The starting design is a 65-residue minibinder that lays two helices against a DUF234 domain-containing protein from an unclassified Methanothrix. All structures and binding outcomes here are model predictions rather than measurements.

Target sequence: MTRSPPCIRNLESRFPRAARYLRSRGFRWLSNDQIWAHVLPLLMDASGKATSRIAVWPGGLASDCMELEIEPAGRMLAVRIWIGEIKSEKRLMTLNQLLESYHFLAEMAASSYESPGLVRISSSPRE

Starting binder: VPRFHLIAILLFIKYIKKIEEEEGGEEGEEERRRRVRRYKRIARKVINKYFKNEPFYHHLLSLLQ

Computed backbone of the complex, before any changes:
């Protein structure tokens, strides 16, 4: 059992090249408080039509974009993952589970970017 | 390991297979194959980090063949 949800600052220190890349794209991972700010209006909207998409990775090509699609489901959230055009089924989750999901996807995306063997071998001058 | 992590890695594997099956697109064929190879390596790293002790571990790895 973890003491608290993962912290995005730890992820940025563990993946500094990914963090610099994201900043160069004008993108930053959301803090837990910022994710909450996206979610609260959905839960307060009784219409059930509200949705929010939270990007985890901005993508340079459509195939690299990773997002969470979030809509209210009573007191819980119905959440879908998108990777490019590929989508998961919706899953019910609590806010804490959404935070864990965001952080896991951020770590997976950062790991994909920072794979040191590939990045170094693929020649930085051309990229 | 949370069920969401499994859903995410399965979706990533599905994504990799879709890229591998694509014809044409903006990338050249060789660039696409390099990207697929990179993504498979990373998927294996994620599987090893999060799912090494799971009974379905070898099955996940086999999906990346």
């Amino acid at each position: 059992m973890t003491r608290s949800p993962p912290c995005i600052r730890n992820l940025e220190s563990r993946f500094p090249r990914a963090a610099r890349y994201l900043r160069s794209r004008g993108f930053r991972w959301l803090s837990n408080d910022q994710i909450w700010a996206h979610v609260l209006p959905l839960l307060m909207d009784a219409s059930g039509k509200a949705t929010s998409r939270i990007a985890v990775w901005p993508g340079g090509l459509a195939s690299d974009c990773m997002e969470l699609e979030i809509e209210p489901a009573g007191r819980m959230l119905a959440v879908r993952i998108w990777i490019g055009e590929i989508k998961s089924e919706k899953r019910l989750m609590t806010l804490n589970q959404l935070l864990e999901s965001y952080h896991f996807l951020a770590e997976m995306a950062a790991s994909s970017y920072e794979s040191p063997g590939l990045v170094r071998i693929s020649s930085s001058p051309r990229e | 390991v949370p069920r969401f992590h499994l859903i995410a890695i399965l979706l990533f594997i599905k994504y990799i297979k879709k890229i591998e099956e694509e014809e044409g697109g903006e990338e050249g064929e060789e660039e696409r194959r390099r990207r697929v190879r990179r993504y498979k390596r990373i998927a294996r790293k994620v599987i090893n980090k999060y799912f090494k002790n799971e009974p379905f571990y070898h099955h996940l790895l086999s999906l990346l063949q």

On the binder's first helix, Phe4, Leu11 and Phe12 rest on a largely nonpolar target surface that includes Ile81, Ile83 and Met108, while Tyr15 hydrogen-bonds to the backbone of target Asp64. On its second helix, Val46 and Tyr50 lie against target Phe104, and Lys49 and Tyr50 engage target Glu107.

Each round makes swaps in the incumbent, the best binder so far, and is judged against it.

## Round 1

Should we avoid combining leucine 11 to aspartate, phenylalanine 12 to lysine and isoleucine 42 to valine? Yes, predicted binding drops, and the binder settles in a different pose.

Leu11 and Phe12 both leave target Ile83. Asp11 instead pairs with target Arg120, while Lys12 hydrogen-bonds to target Ser123, which Val42 only grazes. Charges probably suit the original nonpolar patch poorly, though no single swap can be blamed.

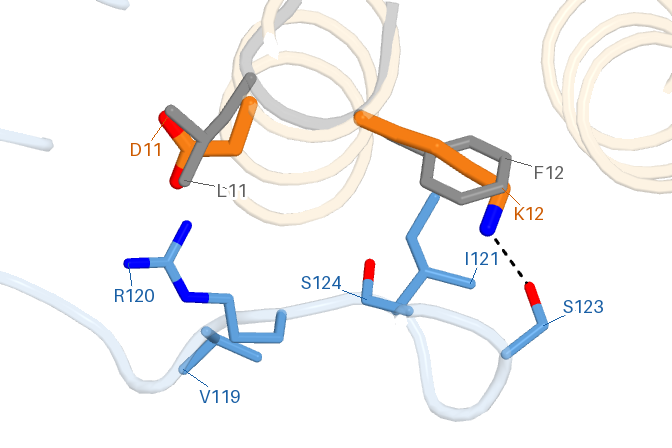
Leucine 11 to aspartate and phenylalanine 12 to lysine near target Arg120 and Ser123, with the old binder laid onto the new pose, old side chains gray, new ones orange and target residues blue. Only one of the repeated predictions is pictured each time, with dashes for its possible hydrogen bonds; the text counts only contacts that most of the models share.

## Round 2

We want a binder at least as good as the incumbent, so does glutamate 27 to valine, with lysine 49 to tyrosine and tyrosine 50 to leucine, clear that bar? No, it is predicted to fall short.

Position 27 has no lasting target contact either way. Tyr49 reaches target Ile121 and Leu50 stays on target Phe104, but the salt bridge and hydrogen bond to target Glu107 disappear, which may be the cost.

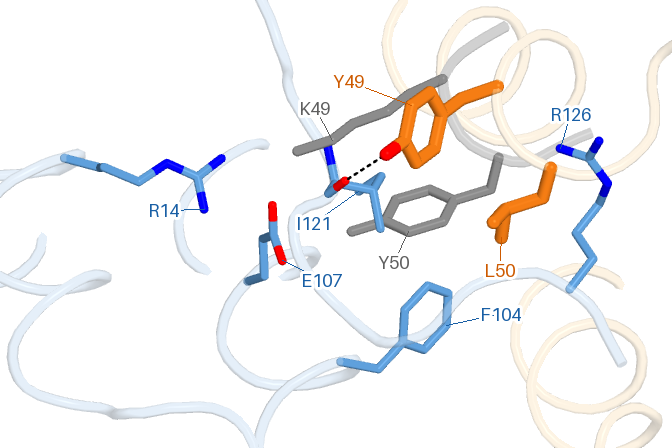
Lysine 49 to tyrosine and tyrosine 50 to leucine, with target Phe104, Glu107 and Ile121.

## Round 3

How does tyrosine 39 to proline compare with the incumbent? Its predicted affinity is far lower.

Tyr39 only brushes target Asp64, yet the variant cannot be placed reliably. Proline lacks the backbone hydrogen a helix needs, so it probably disrupts the second helix.

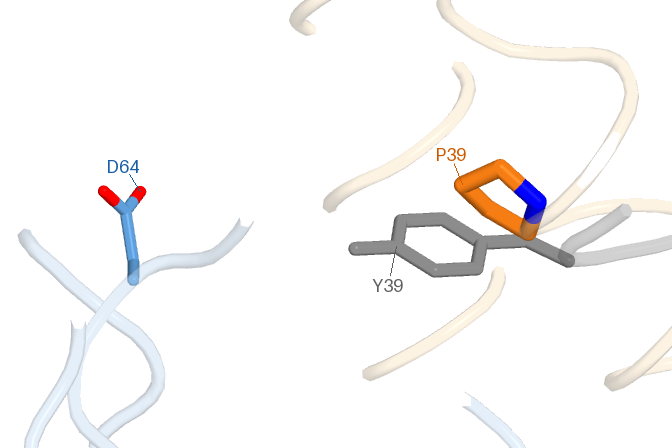
Tyrosine 39 to proline beside target Asp64.

## Round 4

Does lysine 45 to isoleucine reduce affinity? No, it is predicted to raise it, and this variant becomes the incumbent.

Lys45 skims target Ser115 and Pro116, whereas Ile45 holds no lasting contact. Binder Phe4 picks up target Val79, but the contacts do not clearly explain the gain.

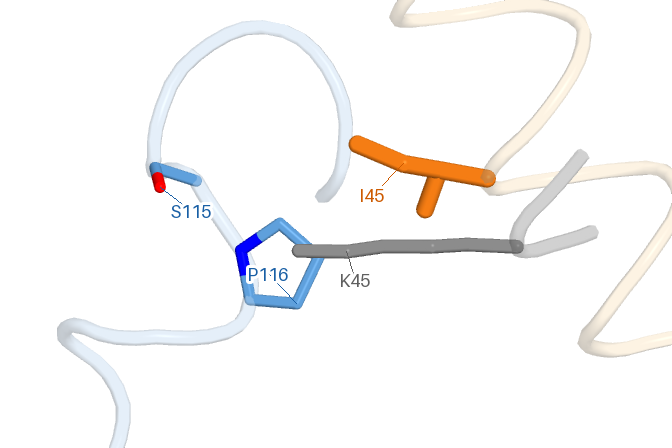
Lysine 45 to isoleucine near target Ser115 and Pro116.

## Round 5

Is the binder improved by arginine 35 to leucine? It appears not; modelled binding worsens sharply.

Arg35 lightly touches target Ala62 and Asp64, and Leu35 only Ala62. Farther off, binder Ile42 loses target Ser112 and binder Tyr50 its hydrogen bond to target Glu107. Perhaps a positive charge near Asp64 helps seat the whole helix.

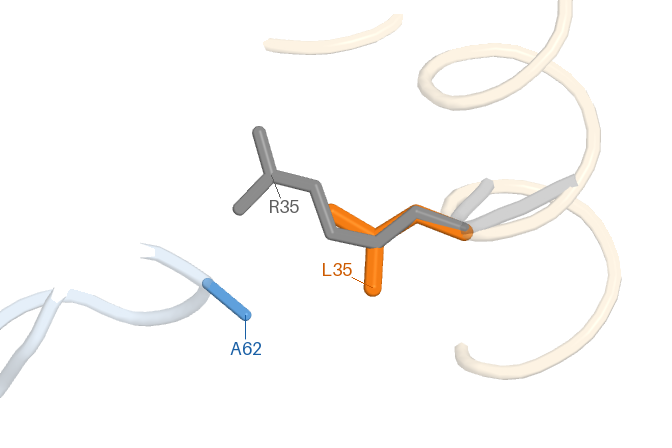
Arginine 35 to leucine near target Ala62, with the old binder laid onto the new pose.

## Round 6

Is leucine 11 to arginine, with lysine 14 to glutamate and valine 46 to phenylalanine, an upgrade? No, it is a large predicted downgrade.

No dependable pose emerges. In the incumbent, Leu11 nestles among target Ile81, Ile83 and Ile86, Lys14 lies on Ile86, and Val46 meets target Phe104 and Met108. A buried charge or excess bulk could be responsible, but we cannot separate the swaps.

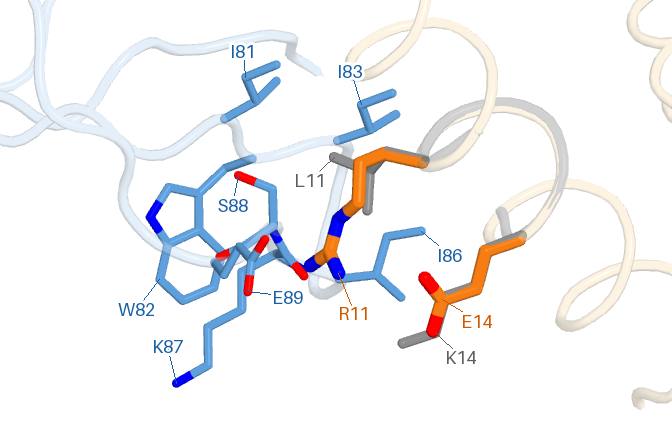
Leucine 11 to arginine and lysine 14 to glutamate near target Ile81, Ile83 and Ile86, with the variant laid onto the earlier pose.

## Round 7

Should arginine 38 to isoleucine be avoided? Yes, computed binding falls.

Arg38 merely grazes target Ser112, while Ile38 settles against target Leu118. That looks attractive, but binder Arg34 now approaches target Arg120, and their repulsion may outweigh the new packing.

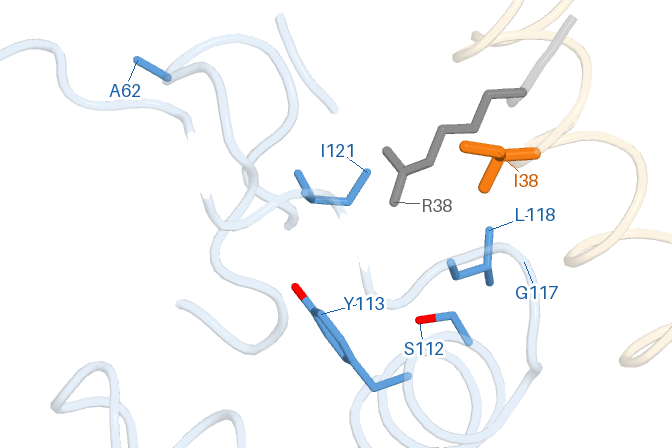
Arginine 38 to isoleucine, with target Ser112 and Leu118.

## Round 8

Does arginine 3 to glutamate at least equal the incumbent? Yes, the prediction is about level, and the incumbent stays.

A like-charge encounter with target Arg91 becomes a salt bridge, while binder Phe4 loses target Val79. Why no gain? Possibly water screens these charges, leaving the pair worth little.

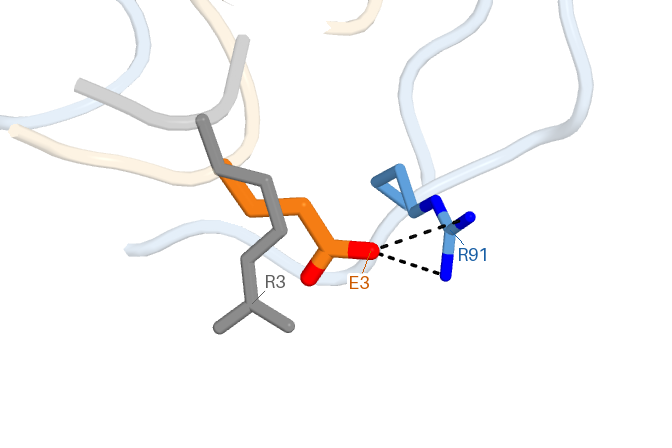
Arginine 3 to glutamate beside target Arg91.

## Round 9

Where does tyrosine 15 to serine stand against the incumbent? Far below it in predicted affinity.

Tyr15 hydrogen-bonds to target Asp64 and rests on target Ile83 and Ile86. Serine loses the bond and hardly reaches either isoleucine. This version of the binder seems to rely on those contacts, even though its Lys18 gains a salt bridge to target Glu85.

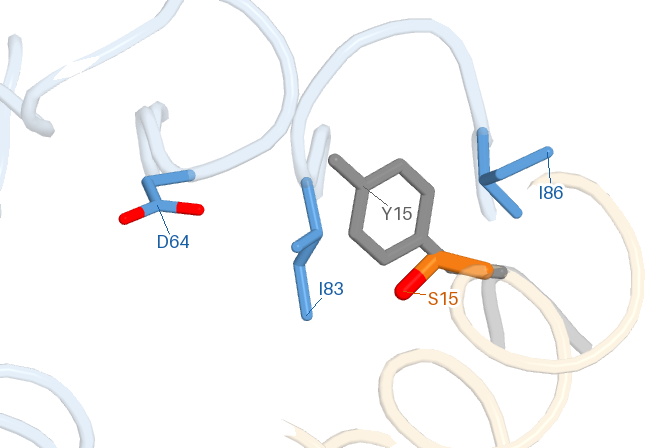
Tyrosine 15 to serine, with target Asp64, Ile83 and Ile86.

## Round 10

Do histidine 5 to serine, isoleucine 7 to leucine and tyrosine 15 to proline together reduce affinity? Yes, the model predicts a steep reduction.

His5 normally leans on target Phe104, Ile7 on target Arg91, and Tyr15 on target Asp64, Ile83 and Ile86. The variant finds no convincing position. Proline inside the first helix is the natural suspect, though it is not tested alone.

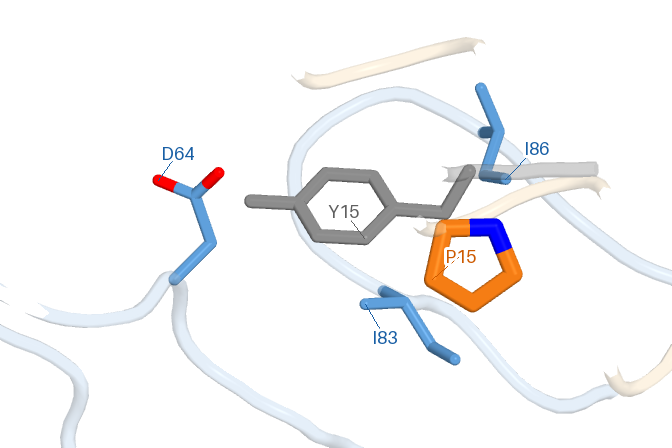
Tyrosine 15 to proline near target Asp64, Ile83 and Ile86, with the variant laid onto the earlier pose.

## Round 11

Does leucine 11 to methionine improve the binder? Apparently not; predicted binding is much worse.

Leu11 fits among target Ile81, Ile83, Ile86, Lys87 and Ser88, whereas with methionine the pose is uncertain. Both side chains are nonpolar, so this pocket probably needs leucine's branched shape as well as its greasiness.

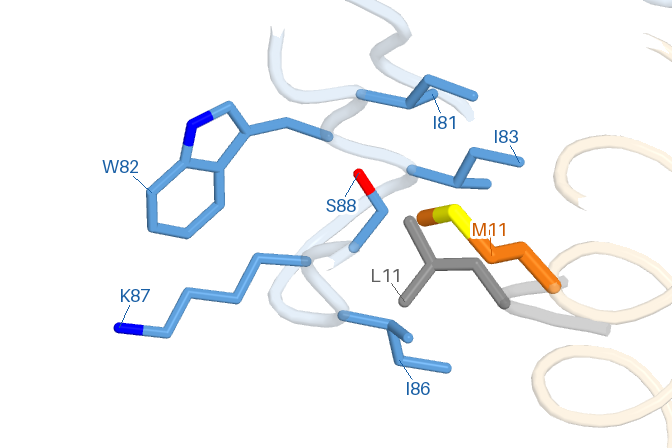
Leucine 11 to methionine among target Ile81, Ile83 and Ile86.

## Round 12

Is phenylalanine 4 to isoleucine an upgrade? No, it is a major downgrade in the model.

Phe4 spans target Leu68, Val79, Ile81, Met93, Ser101 and Leu105. Isoleucine keeps only Met93 and Ser101, which suggests that it is too short to fill this pocket.

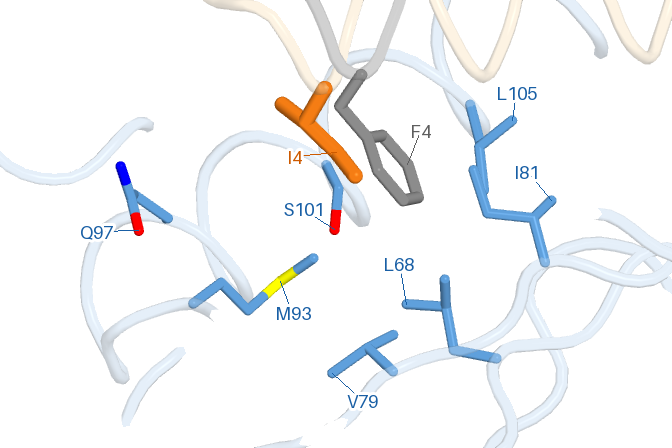
Phenylalanine 4 to isoleucine, with target Leu68, Val79, Ile81, Met93, Ser101 and Leu105.

## Round 13

Should we steer clear of tyrosine 50 to phenylalanine? Yes, expected binding plunges.

Tyr50 rests on target Phe104 and hydrogen-bonds to target Glu107. Remove just its hydroxyl and no reliable pose remains. That bond probably matters, but it may not explain the whole loss, since round 2 gives it up at a smaller cost.

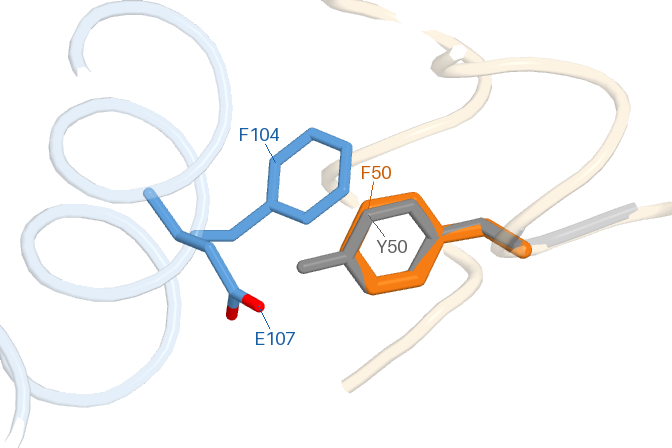
Tyrosine 50 to phenylalanine near target Phe104 and Glu107, with the variant laid onto the earlier pose.

## Round 14

Does tyrosine 15 to leucine meet the incumbent's standard? No, it falls short in the prediction, though by less than serine.

Leu15 still lies against target Asp64 and Ile83, but gives up the hydrogen bond and target Ile86. Binder Tyr39 gains target Trp57. The retained packing may soften the loss in this version of the binder.

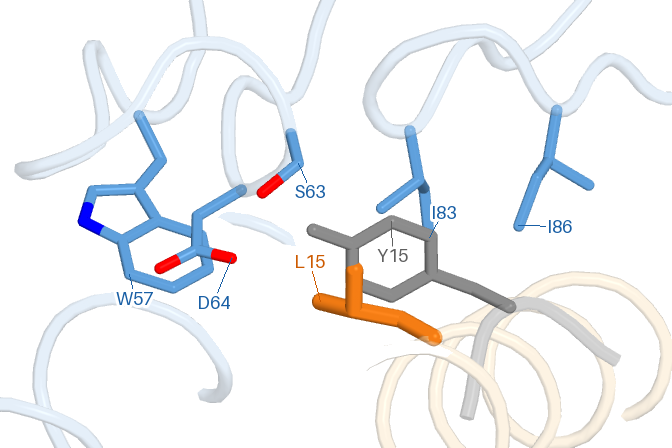
Tyrosine 15 to leucine, with target Trp57, Asp64, Ile83 and Ile86.

## Round 15

How does valine 46 to threonine compare? It is predicted to outperform the incumbent, and takes its place.

The two side chains are similar in shape, and both touch target Phe104 and Met108. Elsewhere, binder Tyr15 gains target Gly84 and binder Lys18 forms a salt bridge with target Glu85. A subtle reseating may help, but the local contacts offer no explanation.

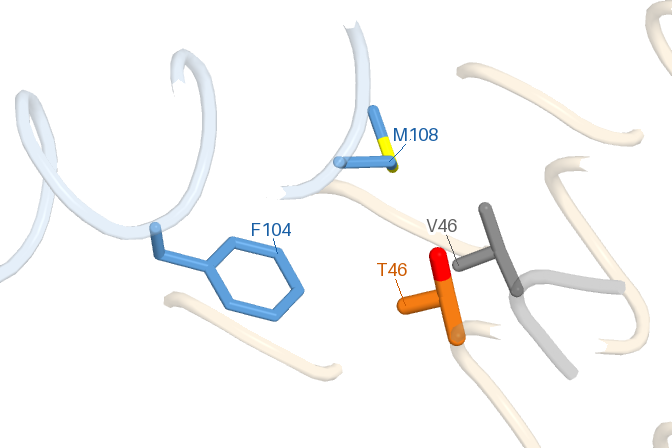
Valine 46 to threonine against target Phe104 and Met108.

## Round 16

Does phenylalanine 12 to leucine, with tyrosine 15 to phenylalanine and glutamate 31 to arginine, lower affinity? No, computed affinity rises, and all three swaps are carried forward.

Leu12 keeps target Ile83 and Met108 but releases Met66. Phe15 stays on target Asp64, Ile83 and Ile86 without the hydrogen bond, and position 31 makes no lasting contact before or after. Meanwhile binder Phe4 gains target Phe104, and binder Tyr39 gains Asp64. The helices may sit better, but the credit belongs to the set.

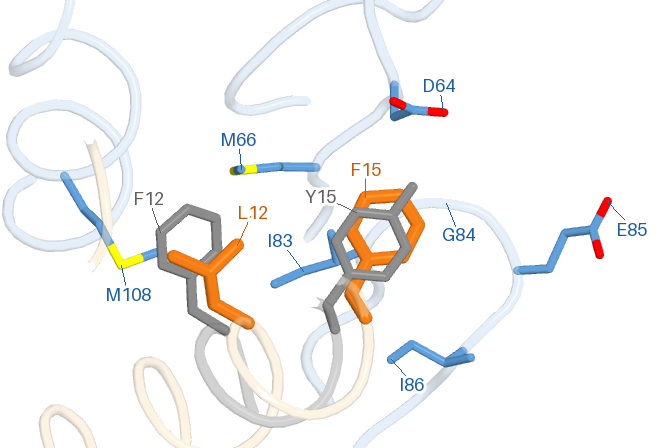
Phenylalanine 12 to leucine and tyrosine 15 to phenylalanine, with target Asp64, Met66, Ile83, Ile86 and Met108.

## Round 17

Is the binder improved by phenylalanine 15 to alanine? It appears not; predicted binding is about the same, so the incumbent stays.

Alanine leaves target Asp64 and scarcely reaches target Ile83 and Ile86, and binder Leu12 loses target Met108. However, binder Arg31 now meets target Leu61, while binder Arg34 and Arg35 meet target Ala62, perhaps compensating. The need for bulk at position 15 seems to depend on the rest of the binder.

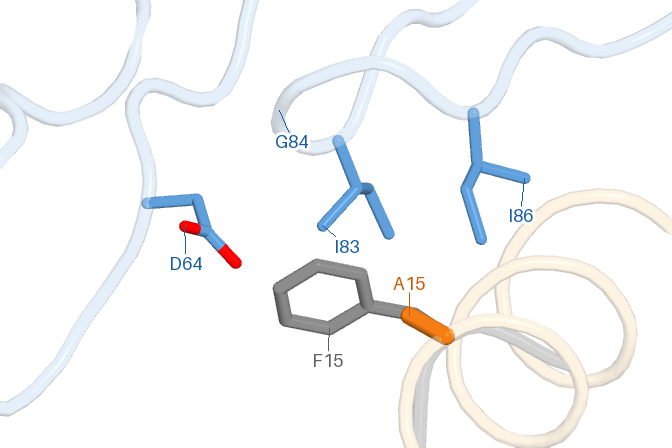
Phenylalanine 15 to alanine, with target Asp64, Ile83 and Ile86.

## What the target wants

The best design overall comes from round 16 and carries Leu12, Phe15, Arg31, Ile45 and Thr46. It is predicted to bind far better than the start, with a confidently modelled interface.

Final binder: VPRFHLIAILLLIKFIKKIEEEEGGEEGEERRRRRVRRYKRIARITINKYFKNEPFYHHLLSLLQ

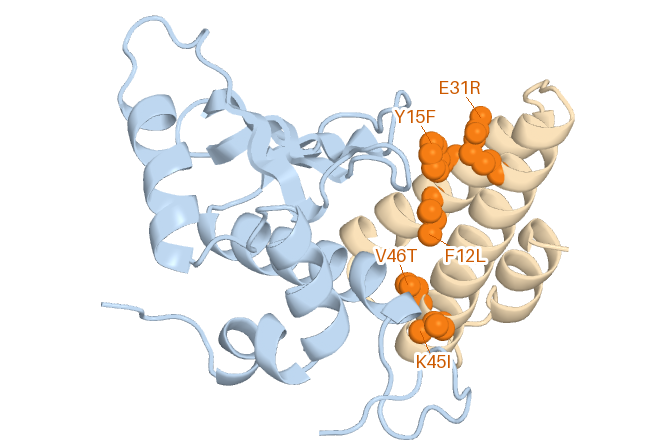
The whole final complex, with the target pale blue, the binder pale orange and side chains that differ from the start as orange spheres.

So what do the predictions favor? On the binder's first helix, they favor phenylalanine at 4, filling the pocket by target Leu68 and Leu105, and leucine at 11, among the target's isoleucines. Nonpolar side chains suit positions 12 and 15, although 15 tolerates alanine in the final design.

On the second helix, they favor tyrosine at 50, bridging target Phe104 and Glu107, with threonine at 46 and arginine at 35 and 38. Isoleucine is preferred to lysine at 45. In the final model, Ile45 rests on target Ser111, Arg35 pairs with target Asp64, and Lys49 keeps its salt bridge to Glu107.

They argue against proline within the helices, charges on the nonpolar patch, and even mild-looking swaps at positions 4, 11 and 50. A new salt bridge or nonpolar contact alone does not guarantee better predicted binding.